Q: How does a small protein hold on to a helical surface where oily leucines and alanines lie among negatively charged glutamates? That is the problem posed by this site on a maize response regulator.

The target sequence, possibly a single domain: MAAAAPAPASVAPSSAPKATGDSRKTVVSVDASELEKHVLAVDDSSVDRAVIARILRGSRYRVTAVESATRALELLALGLLPDVSMIITDYWMPGMTGYELLKCVKESAALRGIPVVIMSSENVPTRITRCLEEGAEGFLLKPVRPADVSRLCSRIR

The starting minibinder, 73 residues long: MENLSPATPEQRKKLEKAVKKLRKLLKKGGVKNISQIDIKAILFAWFIKTGKVPGKERLNELRKKAEELIAAN

A model of the two together, with the target as the first chain:
């Protein structure tokens, strides 16, 4: 595991289950509403945004999909999405990039516990490493597939 | 997780006013490409990082940083 940084969602599934979500720490009283975890999806391409939202909804997530990192920050800052369990964002976007969004989230004491997954159409190893070093939970190459989402879901429980 | 500390209703109003104030400050500074400055991103990122709505002095600091970023591009 030296290669497996603790940010576990780096695509190589670690046997150290991190998202041991059951910790539910316990107790959460889980809402029986069952469940639907809420994902904030960020992508400036309307086609790609619709695709990832559809895949996530097919995995029974509630999805808020926005077209920019700025809108994502607005929703998070203003409390309009109080139960976000994961943010998944495209890397390159006009204005604020997904990498900059990742840094904002991880620099916030209130938000840094939310897993952030980066999507990109480019497999650039140094970019992947930088995202993971800044705390990204994972990095996915587009096109994102339902299996990729299934693996993410099992980690953020 | 509910560890998010979102803006209270009062802070929301102040953040919206801060957006308008920062936009005015940038216009007074003669910024030609103000539409390329993401004022909301600056203010909401600040709020998320600090938990505070910037006051007047901080808005001037944020304005200067925004102008430097535009000039560096």
């Amino acid at each position: 595991m030296a290669a497996a940084a603790p940010a576990p969602a780096s695509v190589a599934p670690s046997s150290a289950p991190k998202a041991t979500g059951d910790s539910r720490k316990t107790v959460v009283s889980v809402d029986a509403s069952e469940l639907e975890k809420h994902v904030l999806a960020v992508d400036d391409s309307s086609v790609d945004r619709a695709v990832i939202a559809r895949i996530l909804r097919g995995s029974r997530y509630r999805v808020t999909a926005v077209e920019s990192a700025t809108r994502a920050l607005e929703l998070l800052a203003l409390g309009l999405l109080p139960d976000v369990s994961m943010i998944i964002t495209d890397y390159w976007m006009p204005g604020m990039t997904g990498y900059e969004l990742l840094k904002c989230v991880k620099e916030s004491a209130a938000l840094r516990g939310i897993p952030v997954v980066i999507m990109s159409s480019e497999n650039v190893p140094t970019r992947i490493t930088r995202c993971l070093e800044e705390g990204a939970e994972g990095f996915l190459l587009k096109p994102v597939r339902p299996a990729d989402v299934s693996r993410l879901c099992s980690r953020i429980r | 997780m509910e560890n998010l500390s979102p803006a209270t209703p009062e802070q929301r109003k102040k953040l919206e006013k801060a957006v308008k104030k920062l936009r005015k400050l940038l216009k007074k500074g003669g910024v030609k490409n103000i539409s390329q400055i993401d004022i909301k991103a600056i203010l909401f990122a600040w709020f998320i990082k600090t938990g505070k709505v910037p006051g007047k002095e901080r808005l001037n600091e944020l304005r200067k940083k925004a102008e430097e970023l535009i000039a560096a591009n």

A: It has to bury nonpolar surface without stranding charges away from water, and the starting design has no reliable docked position. Every structure and outcome here is a prediction, with no binding measurement behind it.

Q: Take Ala7Tyr+Arg12Thr, in the binder's opening loop and first helix, where no contacts can yet be assigned. What is the expected outcome?

A: Binding is likely impaired. The variant also lacks a clear placement, so contacts cannot explain why. The starting design remains the template, meaning the best design so far.

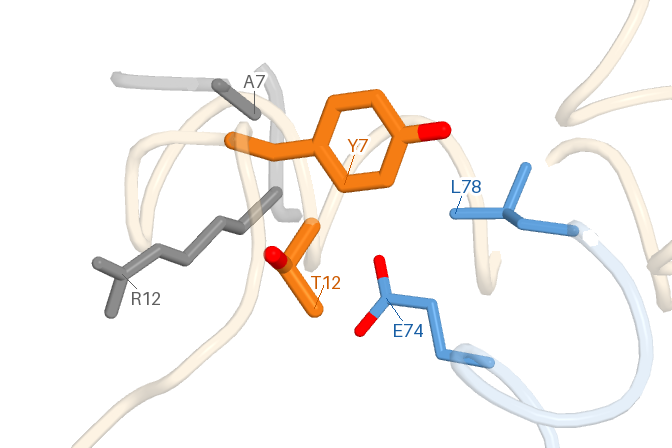
Ala7Tyr+Arg12Thr near target Glu74 and Leu78, with the old binder laid onto the new pose, old side chains gray, new ones orange and target residues blue. Here and below, any dashes link polar atoms that lie close in one sampled model; the description keeps to bonds found in a majority of the models.

Q: Would Ala41Gly+Leu69Lys, in the second and third helices of that unplaced binder, outcompete the template?

A: Plausibly it would, and it becomes the template. A defined complex appears in the model: Gly41 grazes target Thr70, Leu73 and Met96, while Lys69 forms a salt bridge with target Glu100. Removing a methyl may let the helix approach, and the charge pair may orient it, but their contributions are not separated.

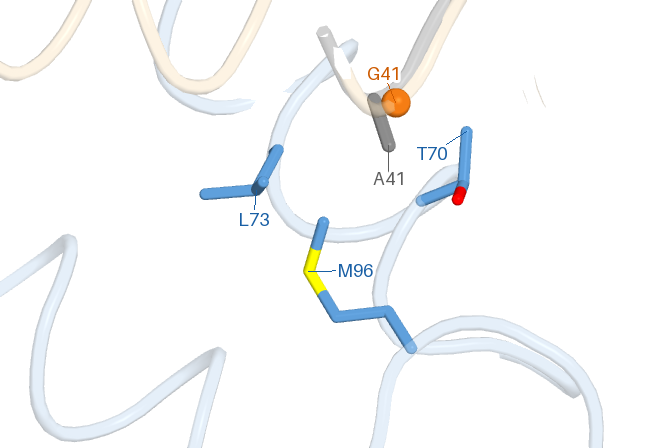
Ala41Gly beside target Thr70, Leu73 and Met96.

Q: In the second helix, Ala45 brushes target Leu73 and Cys104, and Phe47 rests on target Ala77. Does Ala45Ile+Phe47Met retain, exceed or fall short of the template's binding?

A: It is predicted to fall short, and its placement becomes uncertain. Branched isoleucine may crowd a tight spot, or methionine may replace the flat ring poorly.

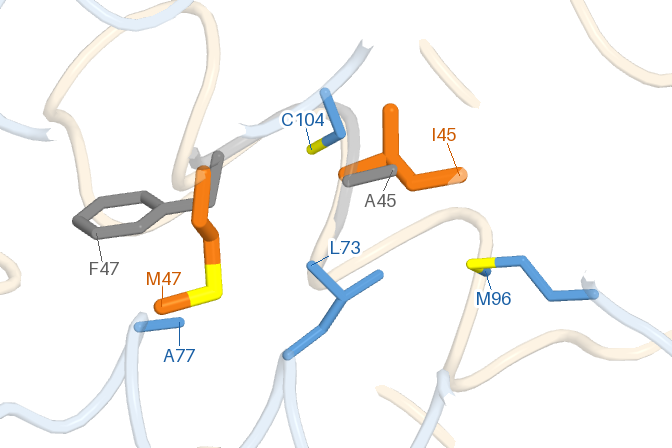
Ala45Ile+Phe47Met with target Leu73, Ala77, Met96 and Cys104.

Q: Arg12 lies against target Leu78 and hydrogen-bonds to its backbone. Ile48, in the second helix, contacts target Leu73, Ala77 and Leu111, and its backbone bonds to Ser108. Is Arg12Gln+Ile48Asp harmful or helpful?

A: Very harmful, by prediction, leaving no dependable binding mode. The likelier cause is aspartate, whose charge is costly to bury among nonpolar groups.

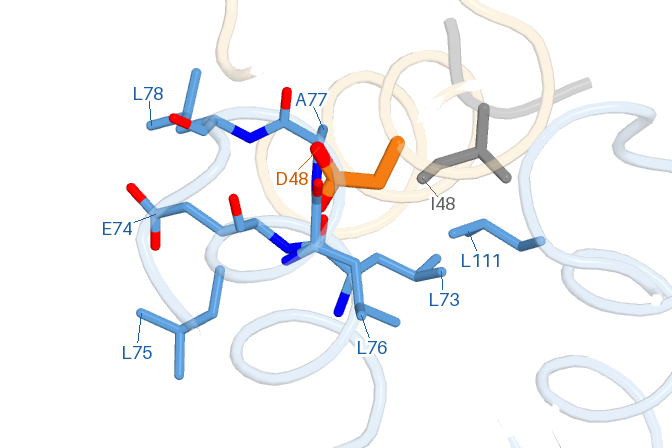
Ile48Asp laid onto the earlier pose, near target Leu73, Ala77 and Leu111.

Q: Gly29, in the first helix, has no stable contact, while Phe44, in the second, covers target Leu73, Glu74, Ala77 and Leu78. Does Gly29Ala+Phe44Leu strengthen or weaken the complex?

A: It strengthens the modelled complex, and both mutations carry forward. Leu44 keeps only target Leu73 and Glu74. Binder Lys40 takes over from Asp38 in packing against target Thr70, Ile48 reaches target Cys104, and Arg12 loses its hydrogen bond. Leucine may let the helix settle better, while alanine may stabilize the binder's own fold.

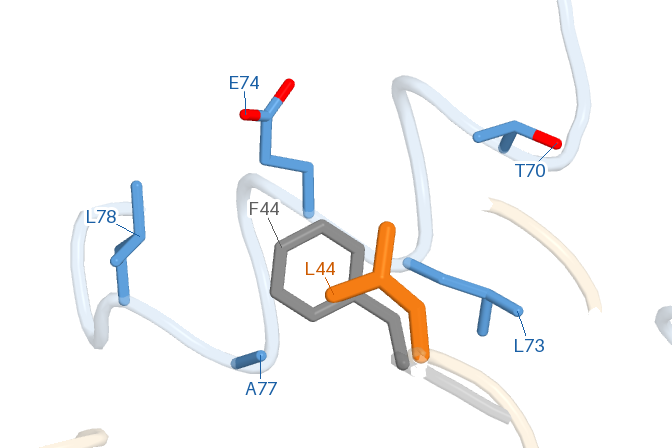
Phe44Leu against target Thr70, Leu73, Glu74, Ala77 and Leu78.

Q: Gly41 skims target Thr70, Leu73 and Met96, and Ile48 now nestles among target Leu76, Ala77, Cys104 and Leu111. What is expected of Gly41Leu+Ile48Asn?

A: Binding is likely much impaired, with no trustworthy docking. Leucine may not fit where glycine does, and asparagine brings a polar amide into an oily patch.

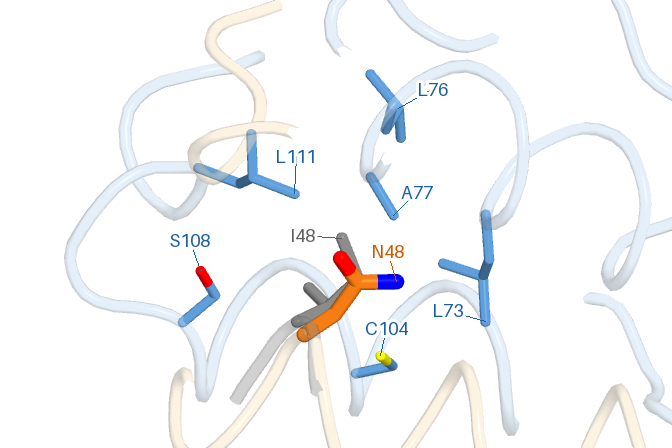
Ile48Asn laid onto the earlier pose, among target Leu76, Ala77, Cys104 and Leu111.

Q: Pro6, in the opening loop, leans on target Leu78 and Gly79, and Lys69 pairs with target Glu100. Would Pro6Glu+Lys69Arg outcompete the template?

A: No, it is expected to lose badly. Glu6 finds no lasting partner, Arg69 hardly meets Glu100, and binder Ile48 leaves target Cys104. Positive charge alone apparently does not guarantee the salt bridge, and losing proline may loosen the loop.

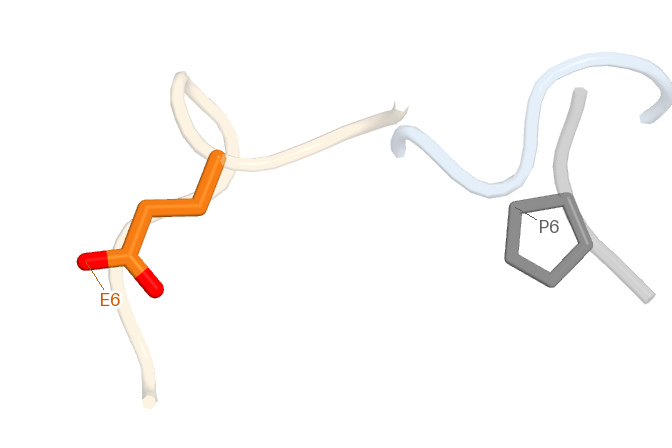
Pro6Glu with the old binder laid onto the new pose and no target residue close enough to draw.

Q: Leu44 sits on target Leu73 and Glu74, and Ala45 lightly meets target Leu73, Met96 and Cys104. Does Leu44Ala+Ala45Gly match, exceed or fall short of the template?

A: It falls far short in predicted binding, and no clear arrangement emerges. Trimming both side chains probably sacrifices buried surface, and another glycine may destabilize the helix.

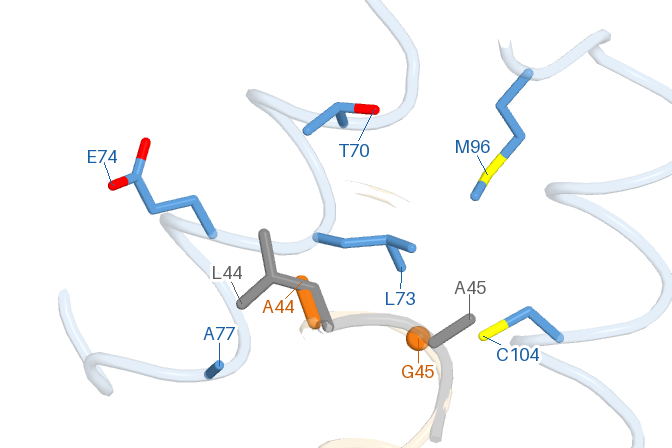
Leu44Ala+Ala45Gly laid onto the earlier pose, by target Leu73, Glu74, Met96 and Cys104.

Q: With Leu44 on those same two residues and Lys69 bridging to target Glu100, is Leu44Phe+Lys69Leu harmful or helpful?

A: The prediction is severely harmful. Phe44 regains target Ala77 and Leu78, and binder Arg12 and Asp38 recover their earlier contacts, but Lys40 and Ile48 give up their added packing. Leu69 holds nothing steadily. The missing salt bridge plausibly matters, and the ring's wider reach does not rescue the variant.

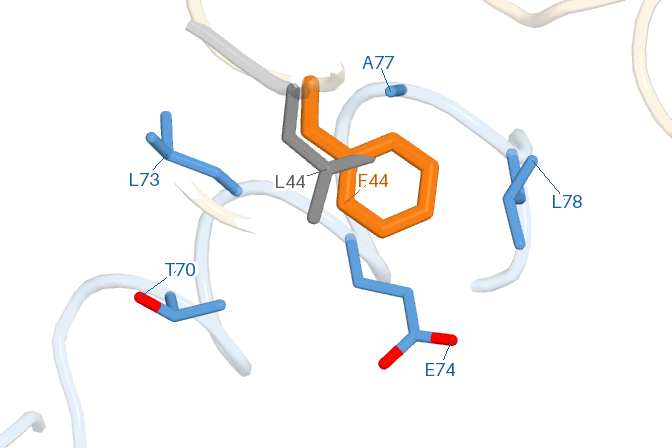
Leu44Phe against target Thr70, Leu73, Glu74, Ala77 and Leu78.

Q: Asp38, in the loop before the second helix, hydrogen-bonds to target Thr70, while Leu44 and Ala45 adjoin target Leu73. Does Asp38Glu+Leu44Ile+Ala45Leu strengthen or weaken the complex?

A: It greatly weakens the computed complex, which loses its defined geometry. Each mutation preserves chemical class, so size and shape are the probable trouble, perhaps especially bulk at position 45.

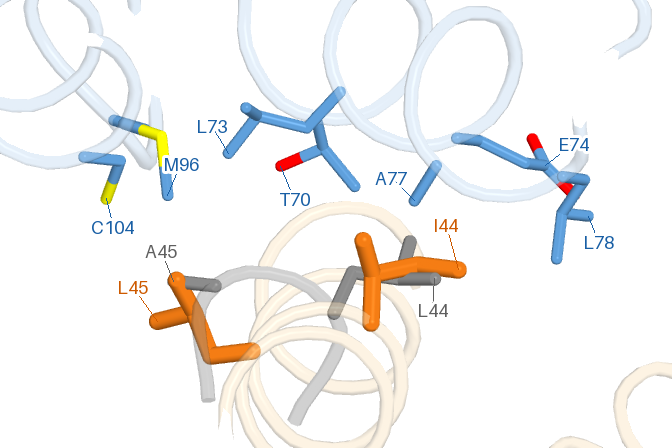
Leu44Ile+Ala45Leu near target Leu73, Glu74, Met96 and Cys104.

Q: Asp38 and the second helix's Lys40 both contact target Thr70, Lys40 also pairs with target Glu74, and Phe47 covers target Ala77. What is the outlook for Asp38Asn+Lys40Ser+Phe47Lys?

A: Binding is likely impaired. Asn38 bonds to target Thr70 and the Gly95 backbone, and Lys47 to the Ala77 backbone, but Ser40 only grazes Thr70. Binder Pro6 loses its packing, and Ala7 shifts its backbone bond from target Ala77 to Leu78. The new hydrogen bonds seemingly cannot repay the lost salt bridge and packing.

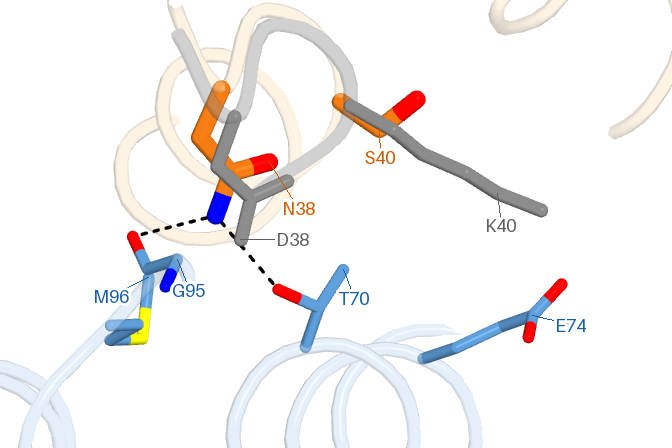
Asp38Asn+Lys40Ser with target Thr70, Glu74, Gly95 and Met96.

Q: Ser5, in the opening loop, just reaches target Ala77, and Ala45 skims target Leu73, Met96 and Cys104. Would Ser5Tyr+Ala45Thr outcompete the template?

A: No, the prediction has it losing by a wide margin. Yet Tyr5 spreads over target Ala77, Ala110 and Leu111, Thr45 presses on Cys104, and binder Arg12 regains its hydrogen bond. These contacts do not explain the loss, though a branched, polar threonine may suit this helical position poorly.

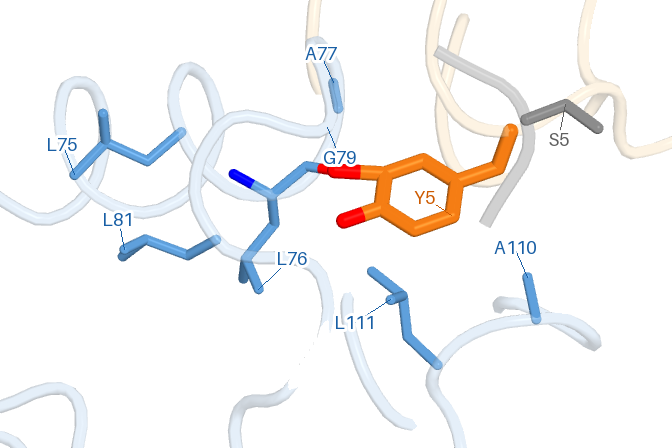
Ser5Tyr near target Ala77, Ala110 and Leu111.

Q: Loop residue Ser35 has no regular partner, Ile48 occupies the target's nonpolar patch, and Lys69 holds target Glu100. Does Ser35Asp+Ile48Leu+Lys69Leu retain the template's binding, exceed it or fall short?

A: It is expected to fall far short. Leu48 keeps target Ala77, Ser108 and Leu111 but trades Leu76 and Cys104 for Leu73. Asp35 and Leu69 make no stable contact, and binder Pro6 slips off target Leu78. Both variants carrying Lys69Leu fare badly, which implicates the salt bridge without isolating it.

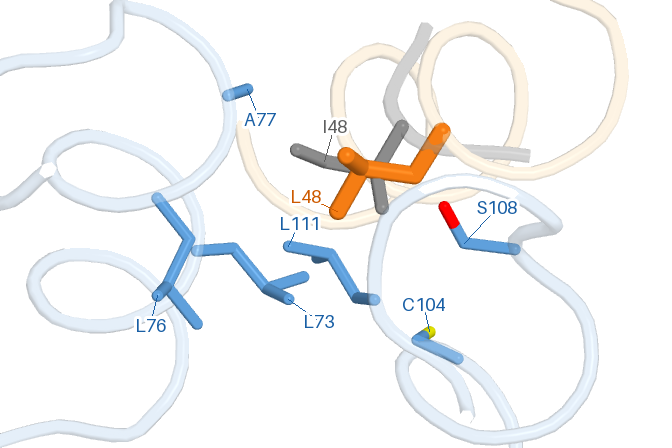
Ile48Leu among target Leu73, Leu76, Ala77, Cys104, Ser108 and Leu111.

Q: Glu2, near the binder's tip, brushes target Ala109 and Ala110, and Arg12 rests on target Leu78. Is Glu2Pro+Arg12Gln harmful or helpful?

A: Helpful, as modelled, and this becomes the template. Gln12 still lies on Leu78, Pro2 has no firm contact, and binder Pro6 lets go of Leu78. The contacts offer no clear reason, though proline might restrain the loop. Glutamine's acceptance here further suggests that Ile48Asp is the trouble in the earlier pairing.

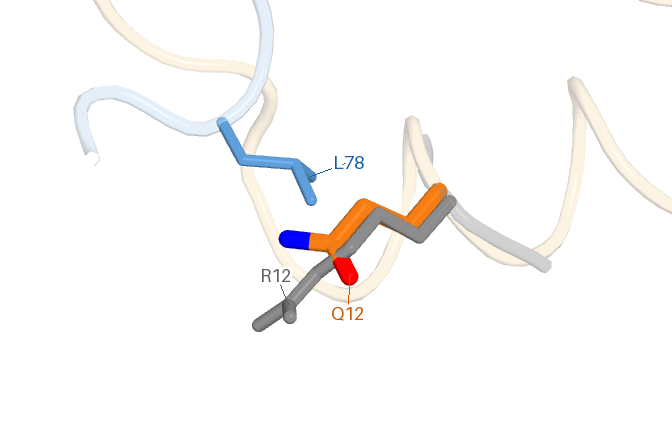
Arg12Gln beside target Leu78.

Q: In the opening loop, Met1 grazes target Asp83 and Asn3 grazes target Ala110. Does Met1Phe+Asn3Asp strengthen or weaken the complex?

A: It weakens the predicted complex. Phe1 only skims target Arg112 and Asp3 has no consistent partner, although binder Pro6 returns to target Leu78. Perhaps the ring stays too exposed to contribute, but such faint contacts settle little.

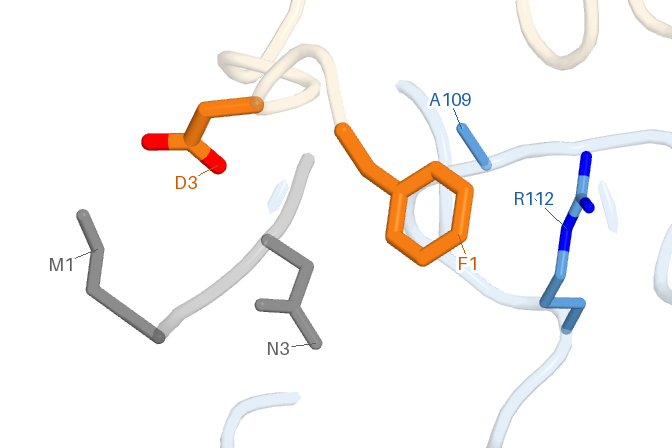
Met1Phe+Asn3Asp near target Ala109 and Arg112, with the old binder laid onto the new pose.

Q: Asn3 still brushes target Ala110, while Ser5 and the second helix's Trp46 have no stable contacts. What is expected of Asn3Lys+Ser5Lys+Trp46His?

A: Binding is likely improved, and all three join the template. Lys3 brushes Ala110, Lys5 and His46 remain unengaged, and binder Pro2 now settles on target Ala109. The benefit may be indirect, from more positive charge near an acidic site or less unused hydrophobic surface.

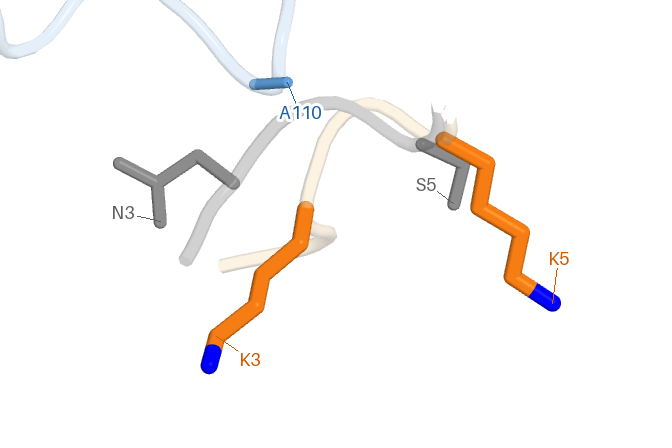
Asn3Lys+Ser5Lys near target Ala110.

Q: Pro6 lies on target Gly79, and Ala7 shares a backbone hydrogen bond with target Ala77. Would Pro6Met+Ala7Ser outcompete the template?

A: No, it is predicted to lose. Met6 contacts target Ala77, Ala110 and Leu111, and both new residues bond to the Ala77 backbone. However, binder Pro2 loses target Ala109, Asp38 loses its bond to the target's Met96 backbone, and Ile48 loses target Leu76. A rearranged loop may gain locally while disturbing the wider fit.

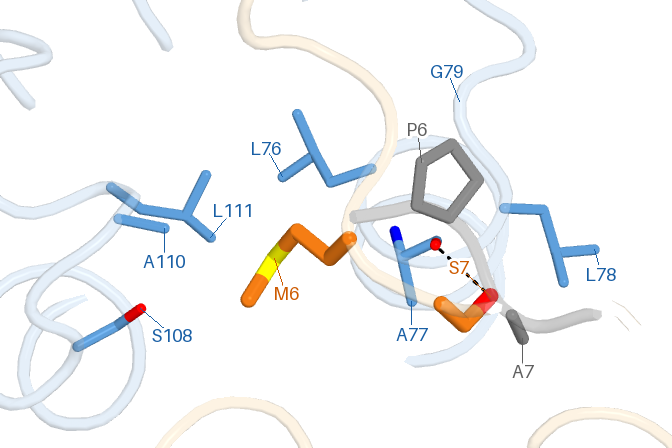
Pro6Met+Ala7Ser near target Ala77, Gly79, Ala110 and Leu111.

Q: Which design comes out best overall?

A: The one carrying Glu2Pro+Asn3Lys+Ser5Lys+Arg12Gln+Gly29Ala+Ala41Gly+Phe44Leu+Trp46His+Leu69Lys. It is predicted to bind far better than the start, with a confidently modelled interface.

Its sequence: MPKLKPATPEQQKKLEKAVKKLRKLLKKAGVKNISQIDIKGILLAHFIKTGKVPGKERLNELRKKAEEKIAAN

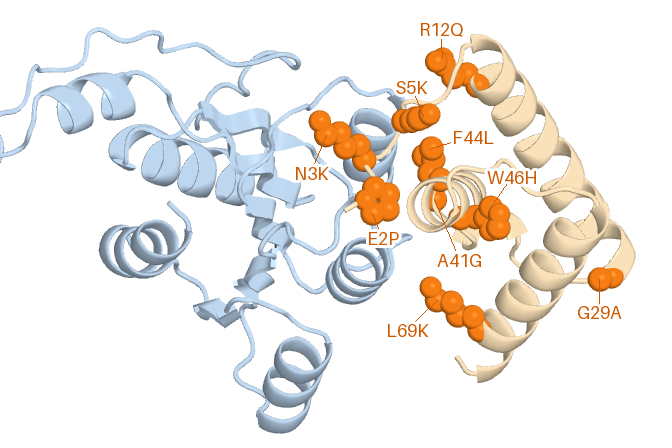
The whole final complex, with the target pale blue, the binder pale orange and side chains that differ from the start as orange spheres.

Q: What does this target want from a binder?

A: The predictions favor a closely fitted helix with a nonpolar face: Ile48 among target Leu73, Leu76, Ala77, Cys104 and Leu111, Leu44 on target Leu73 and Glu74, and Phe47 on target Ala77, with small Gly41 and Ala45 alongside. Around it, binder Lys40, Lys49 and Lys69 pair with target Glu74, Glu107 and Glu100 respectively, though no variant probes Lys49. Asp38 hydrogen-bonds to target Thr70 and the Met96 backbone, while binder Pro2, Pro6, Ala7 and Gln12 hold the edge.

Because the mutations come in groups, single-position rules remain inferences. Still, the predictions argue against polar residues at binder position 48, extra bulk at 41 or 45, trimming 44 and 45 together, replacing Pro6, and giving up lysine salt bridges for more contacts elsewhere.